Engineer: The target is an NAD(P)-binding domain-containing protein from Thermus scotoductus.

Target sequence: MLGLIGLGRMGLSMAKRWRARSLPVVGYDPDLEAQARARKEGIRVASSLADLAGQLTSPKTFWLMVPAGAVDSVLEGLAPYLSPEDLVVDGGNSFYRESQRRGEALAQKGVGFVDVGVSGFPG

Starting nanobody: EVQLVESGGGLVQAGGSLGLSCSASGLTVSINNIGWYRQAPGKQREFVARIYFIGIPLYADTVKGRFTISRDNAKNTVYLQMNSLKPEDTAVYYCSSAVGPDTYYWGQGTLVTVSS

Predicted structure:
Amino acid sequence: MLGLIGLGRMGLSMAKRWRARSLPVVGYDPDLEAQARARKEGIRVASSLADLAGQLTSPKTFWLMVPAGAVDSVLEGLAPYLSPEDLVVDGGNSFYRESQRRGEALAQKGVGFVDVGVSGFPG
Amino acid sequence: EVQLVESGGGLVQAGGSLGLSCSASGLTVSINNIGWYRQAPGKQREFVARIYFIGIPLYADTVKGRFTISRDNAKNTVYLQMNSLKPEDTAVYYCSSAVGPDTYYWGQGTLVTVSS
């Protein structure tokens, strides 16, 4: 079960592809209209970051499909729910040095951070 | 019962290469995160590499560019290819999987000795 944060057009498209590959996903977006659109497409949507984290089994995987400028805010919101061995994947177009900084900060807590971009999803 | 069994350890000269294997039973490597850790005498166990179930690898900075983690789902086995080995890489290498909060499975370890 993957946690997907960001249910814009790209995030929703990714969620549908994962479902087609039998990769279960729970989505979240603070925008209620984005939540409603994802639910109409049959995507399971959490009501909050706390609810999202509670639906995942440890070690948790959070896949971010948010604008590069929103990544730090999402990481701040996730911080209470991150545990050692959890993974955060930045699927957006973040700048390399920002991805390196975020990776170093999360590694101190035993949390993995990887920047893969949209086209870099394995499998 | 979950078992992780490491193999492939041994003595190798600095600059050389060595491949480690982790054979799993009781858990499936394609749906679990599998990691390698190492412990040198008198030091704390440290992270080396992990392959996440989604297929993404992560490496410690000290091994990036020299070590490669991969898996063979048909053999239920994870591999660690270690190239350009240094004396500082001398340690017991452990295969591990975290399956819940504070729940880890560990192998018995395999000794790697890198001589100068």

Analyst: Every structure and every effect on binding discussed here is a computed prediction, not a measurement.

Engineer: Numbering sequentially along each chain, the first round changes the binder's Y to R at position 104, in CDR3. What happens?

Analyst: Y104 rests against the target's E85. With arginine, predicted affinity is higher, and this becomes the running best. R104 forms a salt bridge with E85, which also gains contact with binder R50 and loses some with binder A98. A positive charge probably suits this acidic residue better than an aromatic ring does.

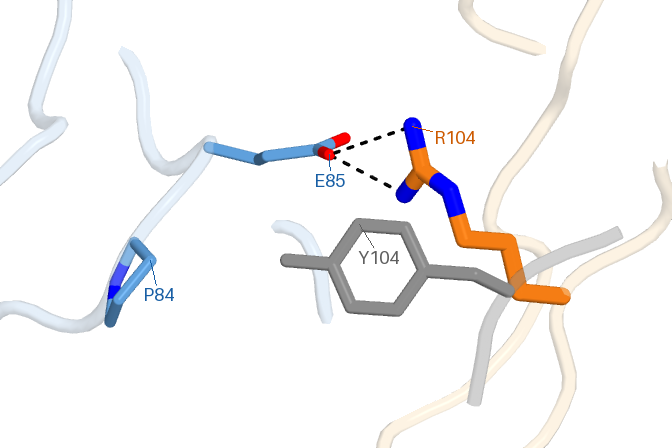
Y to R at position 104, with the old side chain gray, the new one orange, and target residues P84 and E85 blue. Throughout, dashed lines are the polar contacts of just the one model drawn; the text counts only contacts that most of the models share.

Engineer: What about Y to R at position 52, in CDR2?

Analyst: Y52 lies against L87, on a target strand. The mutation is predicted to be very damaging, so the tyrosine stays. No reliable binding arrangement emerges, plausibly because a charged group is a poor partner for a hydrophobic leucine.

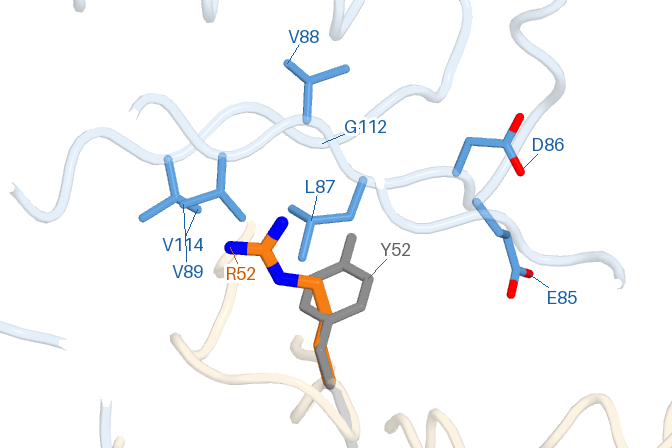
Y to R at position 52, overlaid on the earlier pose near target E85, D86 and L87.

Engineer: The next round combines R to S at position 50, Y to L at 52, P to T at 101 and R to L at 104.

Analyst: Both arginines form salt bridges with target E85, while Y52 meets target L87 and P101 meets target S58. The combination badly underperforms in silico and is dropped. The binder cannot be placed with confidence. Removing both positive charges is a plausible cause, but the mutations are not separated here.

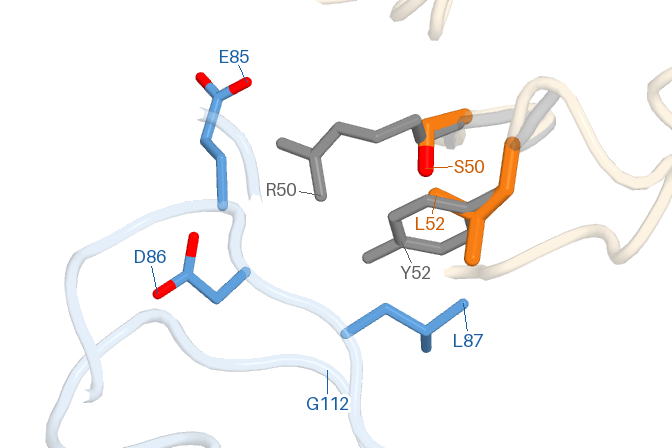
Y to L at position 52 and R to S at 50, overlaid on the earlier pose near target E85 and L87.

Engineer: And R to H at position 50, alone?

Analyst: R50 reaches from CDR2 to lie against target E85 and pair with its charge. The modelled interaction gets much weaker, and R50 stays. There is no dependable pose to inspect, but histidine is shorter and mostly uncharged, so it probably cannot replace the salt bridge.

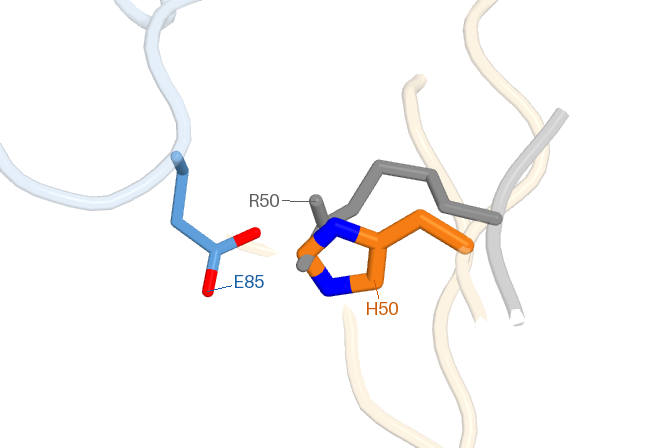
R to H at position 50, beside target E85.

Engineer: How does A to K at position 98, in CDR3, fare?

Analyst: A98 only grazes the target's P59 and E85. Lysine is predicted to boost binding and joins the running best. It settles against both loop residues, so its length seems to fill space that alanine leaves open. Its charge may also help near E85, although no salt bridge is modelled for it.

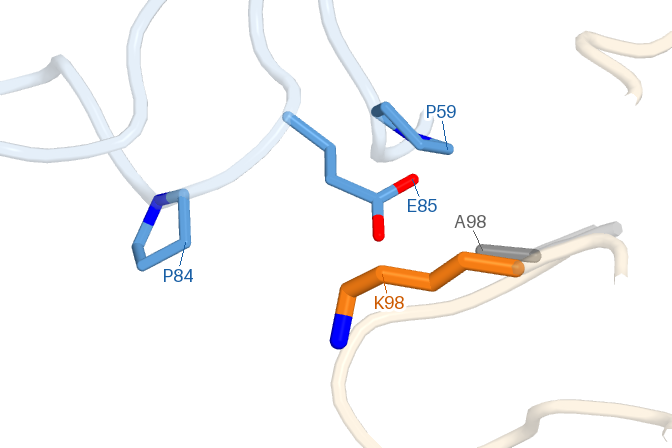
A to K at position 98, with target P59, P84 and E85.

Engineer: Next is I to T at position 56, in CDR2.

Analyst: I56 nestles against W63, V89 and V114 on the target's strands. Predicted affinity is far lower with threonine, and the running best stands. The variant has no trustworthy pose. A smaller side chain bearing a hydroxyl likely covers this hydrophobic patch poorly.

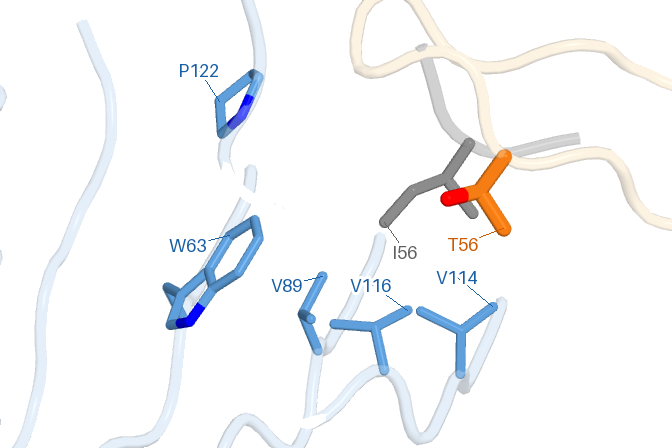
I to T at position 56, with target W63, V89 and V114.

Engineer: Now take R to F at position 50, F to Y at 53, I to S at 56 and P to S at 57, all in CDR2.

Analyst: R50 pairs with target E85, and I56 covers the hydrophobic patch. F53 brushes target L2 and T61, and P57 brushes target V114. This set is predicted to diminish binding sharply and is discarded. Its placement is uncertain. The changes at 50 and 56 are natural suspects given the earlier rounds, so little can be said about 53 or 57.

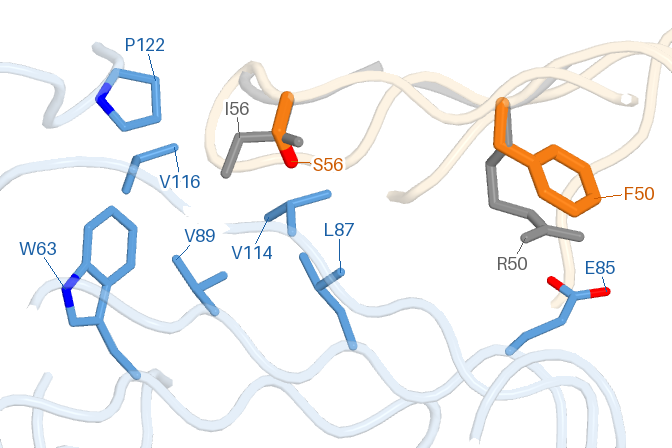
I to S at position 56 and R to F at 50, overlaid on the earlier pose near target W63, E85, V89 and V114.

Engineer: What of G to W at position 55, V to N at 99, P to K at 101 and R to K at 104?

Analyst: G55 has no consistent partner, V99 skims target S58, P101 rests on it, and R104 pairs with target E85. The variant underperforms in silico by a wide margin and is not kept. Yet K104 retains the salt bridge, and binder G100 gains a backbone-to-backbone hydrogen bond with target S58. W55 lightly touches target F121, N99 still skims S58, and K101 grazes S58 and target S83. These contacts do not explain so large a drop.

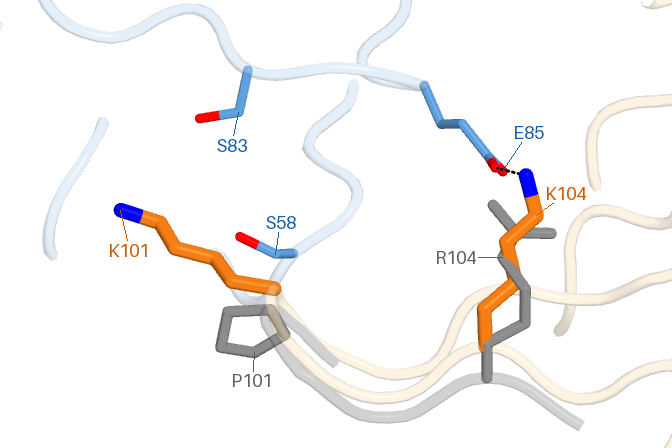
R to K at position 104 and P to K at 101, with target S58, S83 and E85.

Engineer: What does L to M at position 58 of the binder do?

Analyst: This CDR2 leucine just reaches target G112. Methionine is predicted to be tolerated, with essentially no change, so the running best keeps leucine. The flexible M58 sits more fully against G112, but that contact apparently adds little.

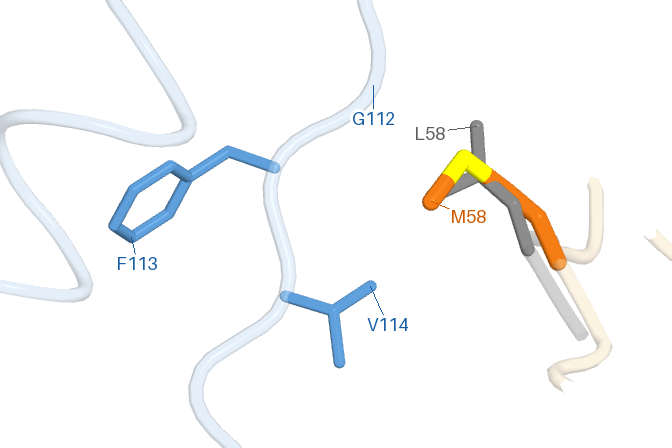
L to M at position 58, with target G112, F113 and V114.

Engineer: Another round has T to S at position 28 and N to H at 32 in CDR1, plus G to S at 100 and P to E at 101 in CDR3.

Analyst: Neither CDR1 residue holds a contact with the target. G100 grazes target S58, and P101 leans on it. Predicted affinity is about the same, and none of these carries forward. S28 and H32 remain unengaged, S100 still grazes S58, and E101 hydrogen bonds to it. That loop serine may accept either polar or nonpolar company.

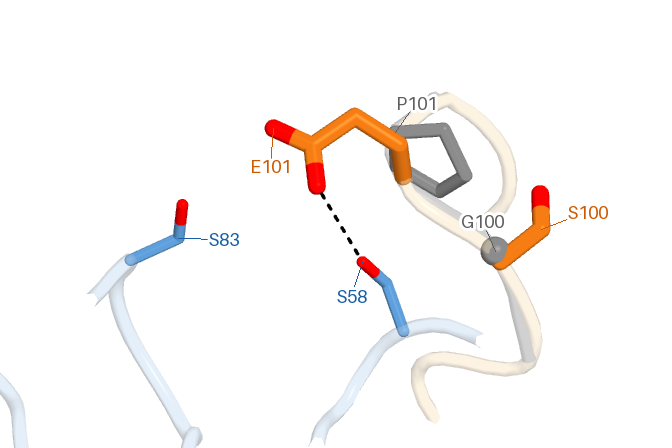
P to E at position 101 and G to S at 100, with target S58 and S83.

Engineer: How about Y to M at position 52?

Analyst: The tyrosine's partner is target L87. With methionine the modelled interaction gets far weaker, so Y52 remains. No convincing pose appears. Since methionine is hydrophobic, greasiness alone seems insufficient, and the flat, rigid ring may matter.

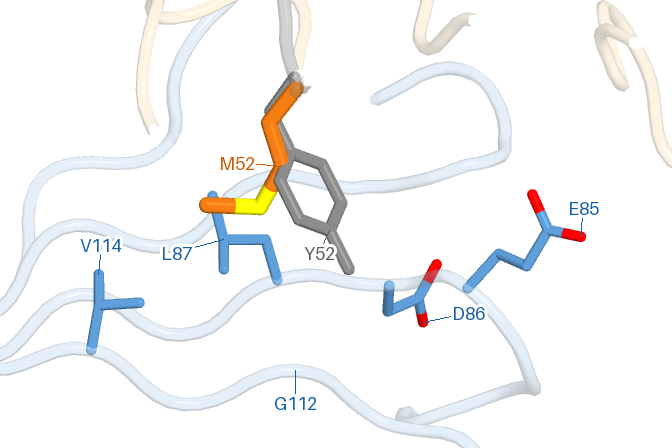
Y to M at position 52, overlaid on the earlier pose near target L87, G112 and V114.

Engineer: Then comes R to G at position 50, G to I at 55, P to V at 57 and G to D at 100.

Analyst: R50 has its salt bridge to target E85, and G55 has no regular contact. P57 and G100 lightly touch target V114 and S58, respectively. Together the mutations are predicted to be highly damaging, and they are set aside. The complex is too uncertain to read contacts from. Losing R50 could be enough, though the others may contribute.

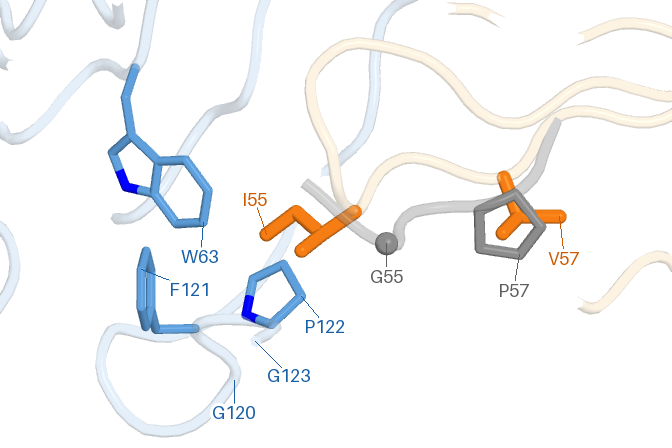
G to I at position 55 and P to V at 57, overlaid on the earlier pose near target W63, F121 and P122.

Engineer: What happens with R to Y at position 50?

Analyst: Again the arginine starts out paired with target E85. Predicted affinity is much lower, and the running best is unchanged. Y50 does hydrogen bond to E85, while binder F53 picks up target L23 and binder I54 loses target L87. A neutral hydrogen bond appears to be no substitute for the charge pair, which fits every replacement of R50 so far.

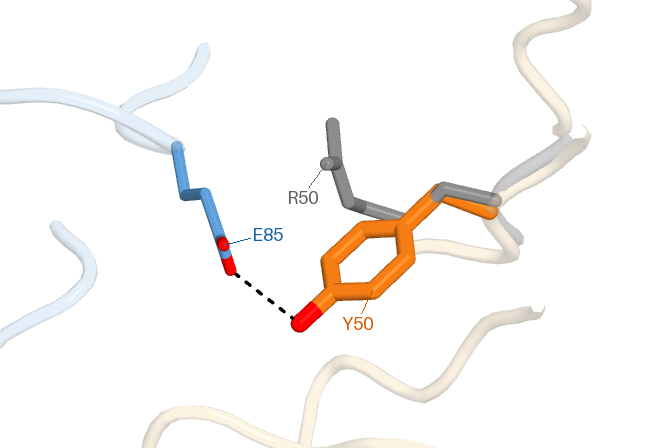
R to Y at position 50, beside target E85.

Engineer: And Y to L at position 52, this time by itself?

Analyst: It replaces the ring lying on target L87. Leucine is predicted to diminish binding greatly and is not adopted. As with arginine and methionine, no pose is well supported. A branched aliphatic chain presumably cannot reproduce the broad face of the ring.

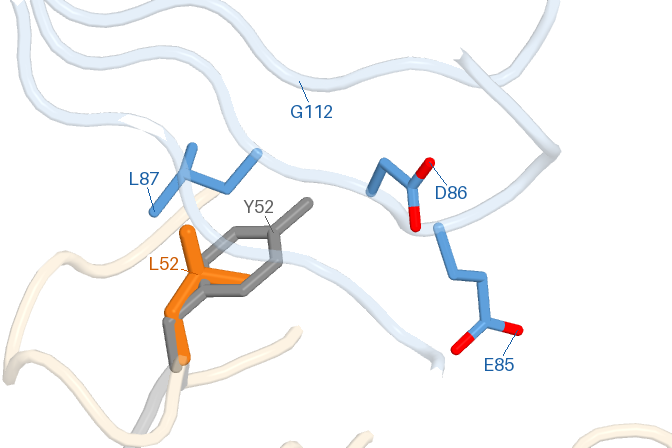
Y to L at position 52, overlaid on the earlier pose near target D86, L87 and G112.

Engineer: Next, I to F at position 54, in CDR2.

Analyst: I54 sits among the target's L2, W63 and L87. Phenylalanine underperforms in silico, so isoleucine stays. F54 keeps those partners and adds target T61, but binder I56 loses target V89. The larger ring may gain its own contact by disturbing its neighbour's fit.

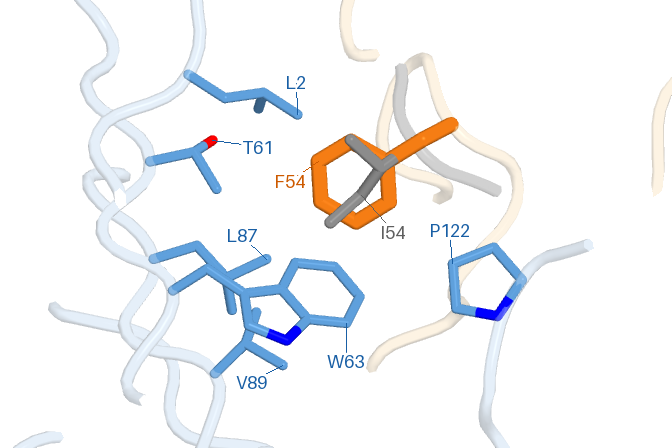
I to F at position 54, with target L2, T61, W63, L87 and V89.

Engineer: What about I to T at position 54?

Analyst: The same contacts with target L2, W63 and L87 are in play. The modelled interaction gets much weaker, and I54 is retained. T54 makes only glancing contact with target L2 and P122. Threonine is probably too small and polar for this site, just as phenylalanine may be too bulky.

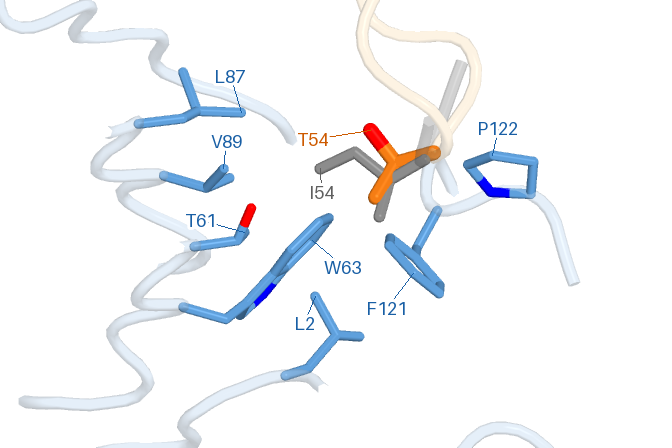
I to T at position 54, with target L2, W63, L87 and P122.

Engineer: How does Y to F at position 52 turn out?

Analyst: This takes the hydroxyl off the ring that meets target L87. Predicted affinity is lower, though less drastically than with the other replacements here, and tyrosine stays. F52 still lies against L87. That suggests the ring does much of the work and the hydroxyl adds something, although the contacts do not show what.

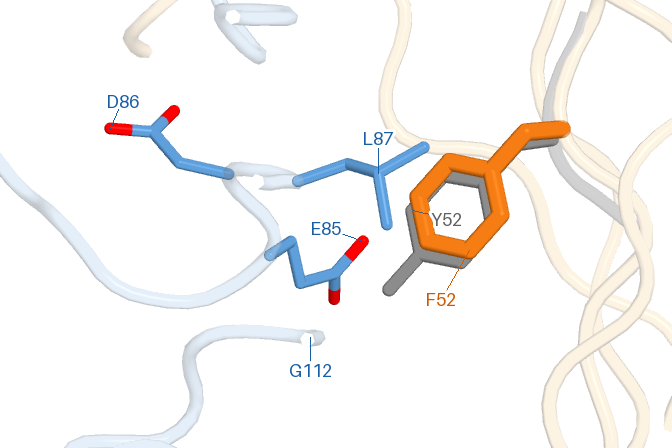
Y to F at position 52, with target E85, D86, L87 and G112.

Engineer: Now consider I to T at position 31, L to M at 58, G to S at 100 and P to L at 101.

Analyst: I31, in CDR1, has no stable contact, and binder L58 skims target G112. G100 grazes target S58, while P101 rests against it. The combination is predicted to be advantageous and becomes the running best. T31 stays unengaged, M58 fits against G112, S100 still grazes S58, and L101 lies against it. Binder F53 also settles onto target T61. No single mutation can take the credit: M58 alone makes no appreciable difference, and the others are never isolated.

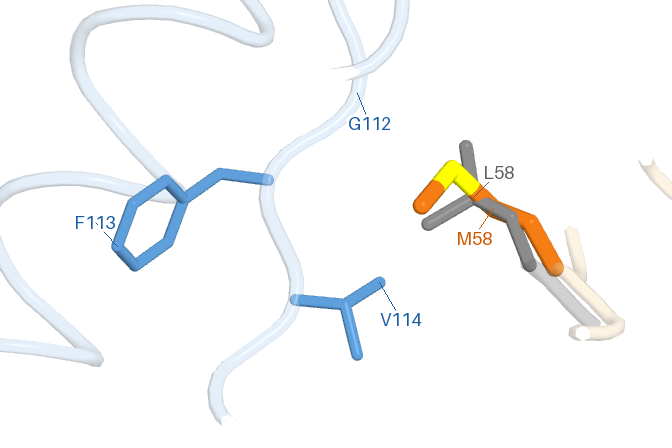
L to M at position 58, with target G112, F113 and V114.

Engineer: Which design is best overall?

Analyst: That one. It carries I to T at position 31, L to M at 58, A to K at 98, G to S at 100, P to L at 101 and Y to R at 104. It far outperforms the starting nanobody in silico, and its interface is predicted with moderate confidence.

Final sequence: EVQLVESGGGLVQAGGSLGLSCSASGLTVSTNNIGWYRQAPGKQREFVARIYFIGIPMYADTVKGRFTISRDNAKNTVYLQMNSLKPEDTAVYYCSSKVSLDTRYWGQGTLVTVSS

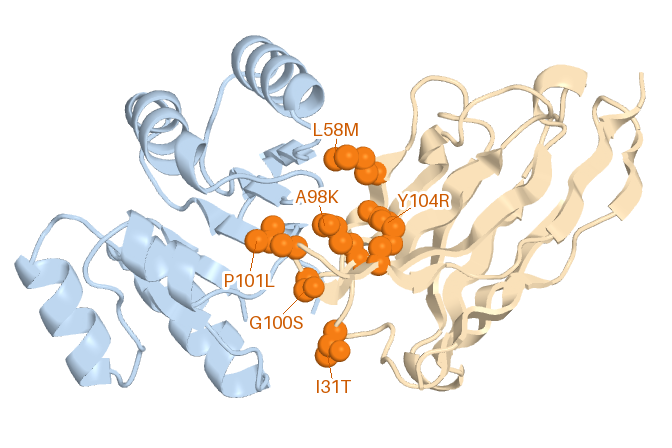
The whole final complex, with the target pale blue, the binder pale orange and the side chains that differ from the start as orange spheres.

Engineer: So what does this target want from a binder?

Analyst: The predictions favor positive charge around the target's loop residue E85. The binder's R50 and R104 supply salt bridges, its framework Y37 adds a hydrogen bond, and its K98 lies against both E85 and target P59.

They also favor a closely fitted cover over the target's hydrophobic strand residues W63, L87, V89 and V114. That means tyrosine at binder position 52 and isoleucine at 54 and 56. Binder positions 58, 100 and 101, and the CDR1 positions sampled, seem more accommodating, though most of that evidence comes from combined mutations.

The predictions argue against removing the charge at 50, giving up the ring or even the hydroxyl at 52, putting small polar residues at 54 or 56, and crowding 54 with phenylalanine. An added contact does not by itself raise predicted affinity, so the favored designs first preserve the charge pairing and the hydrophobic fit.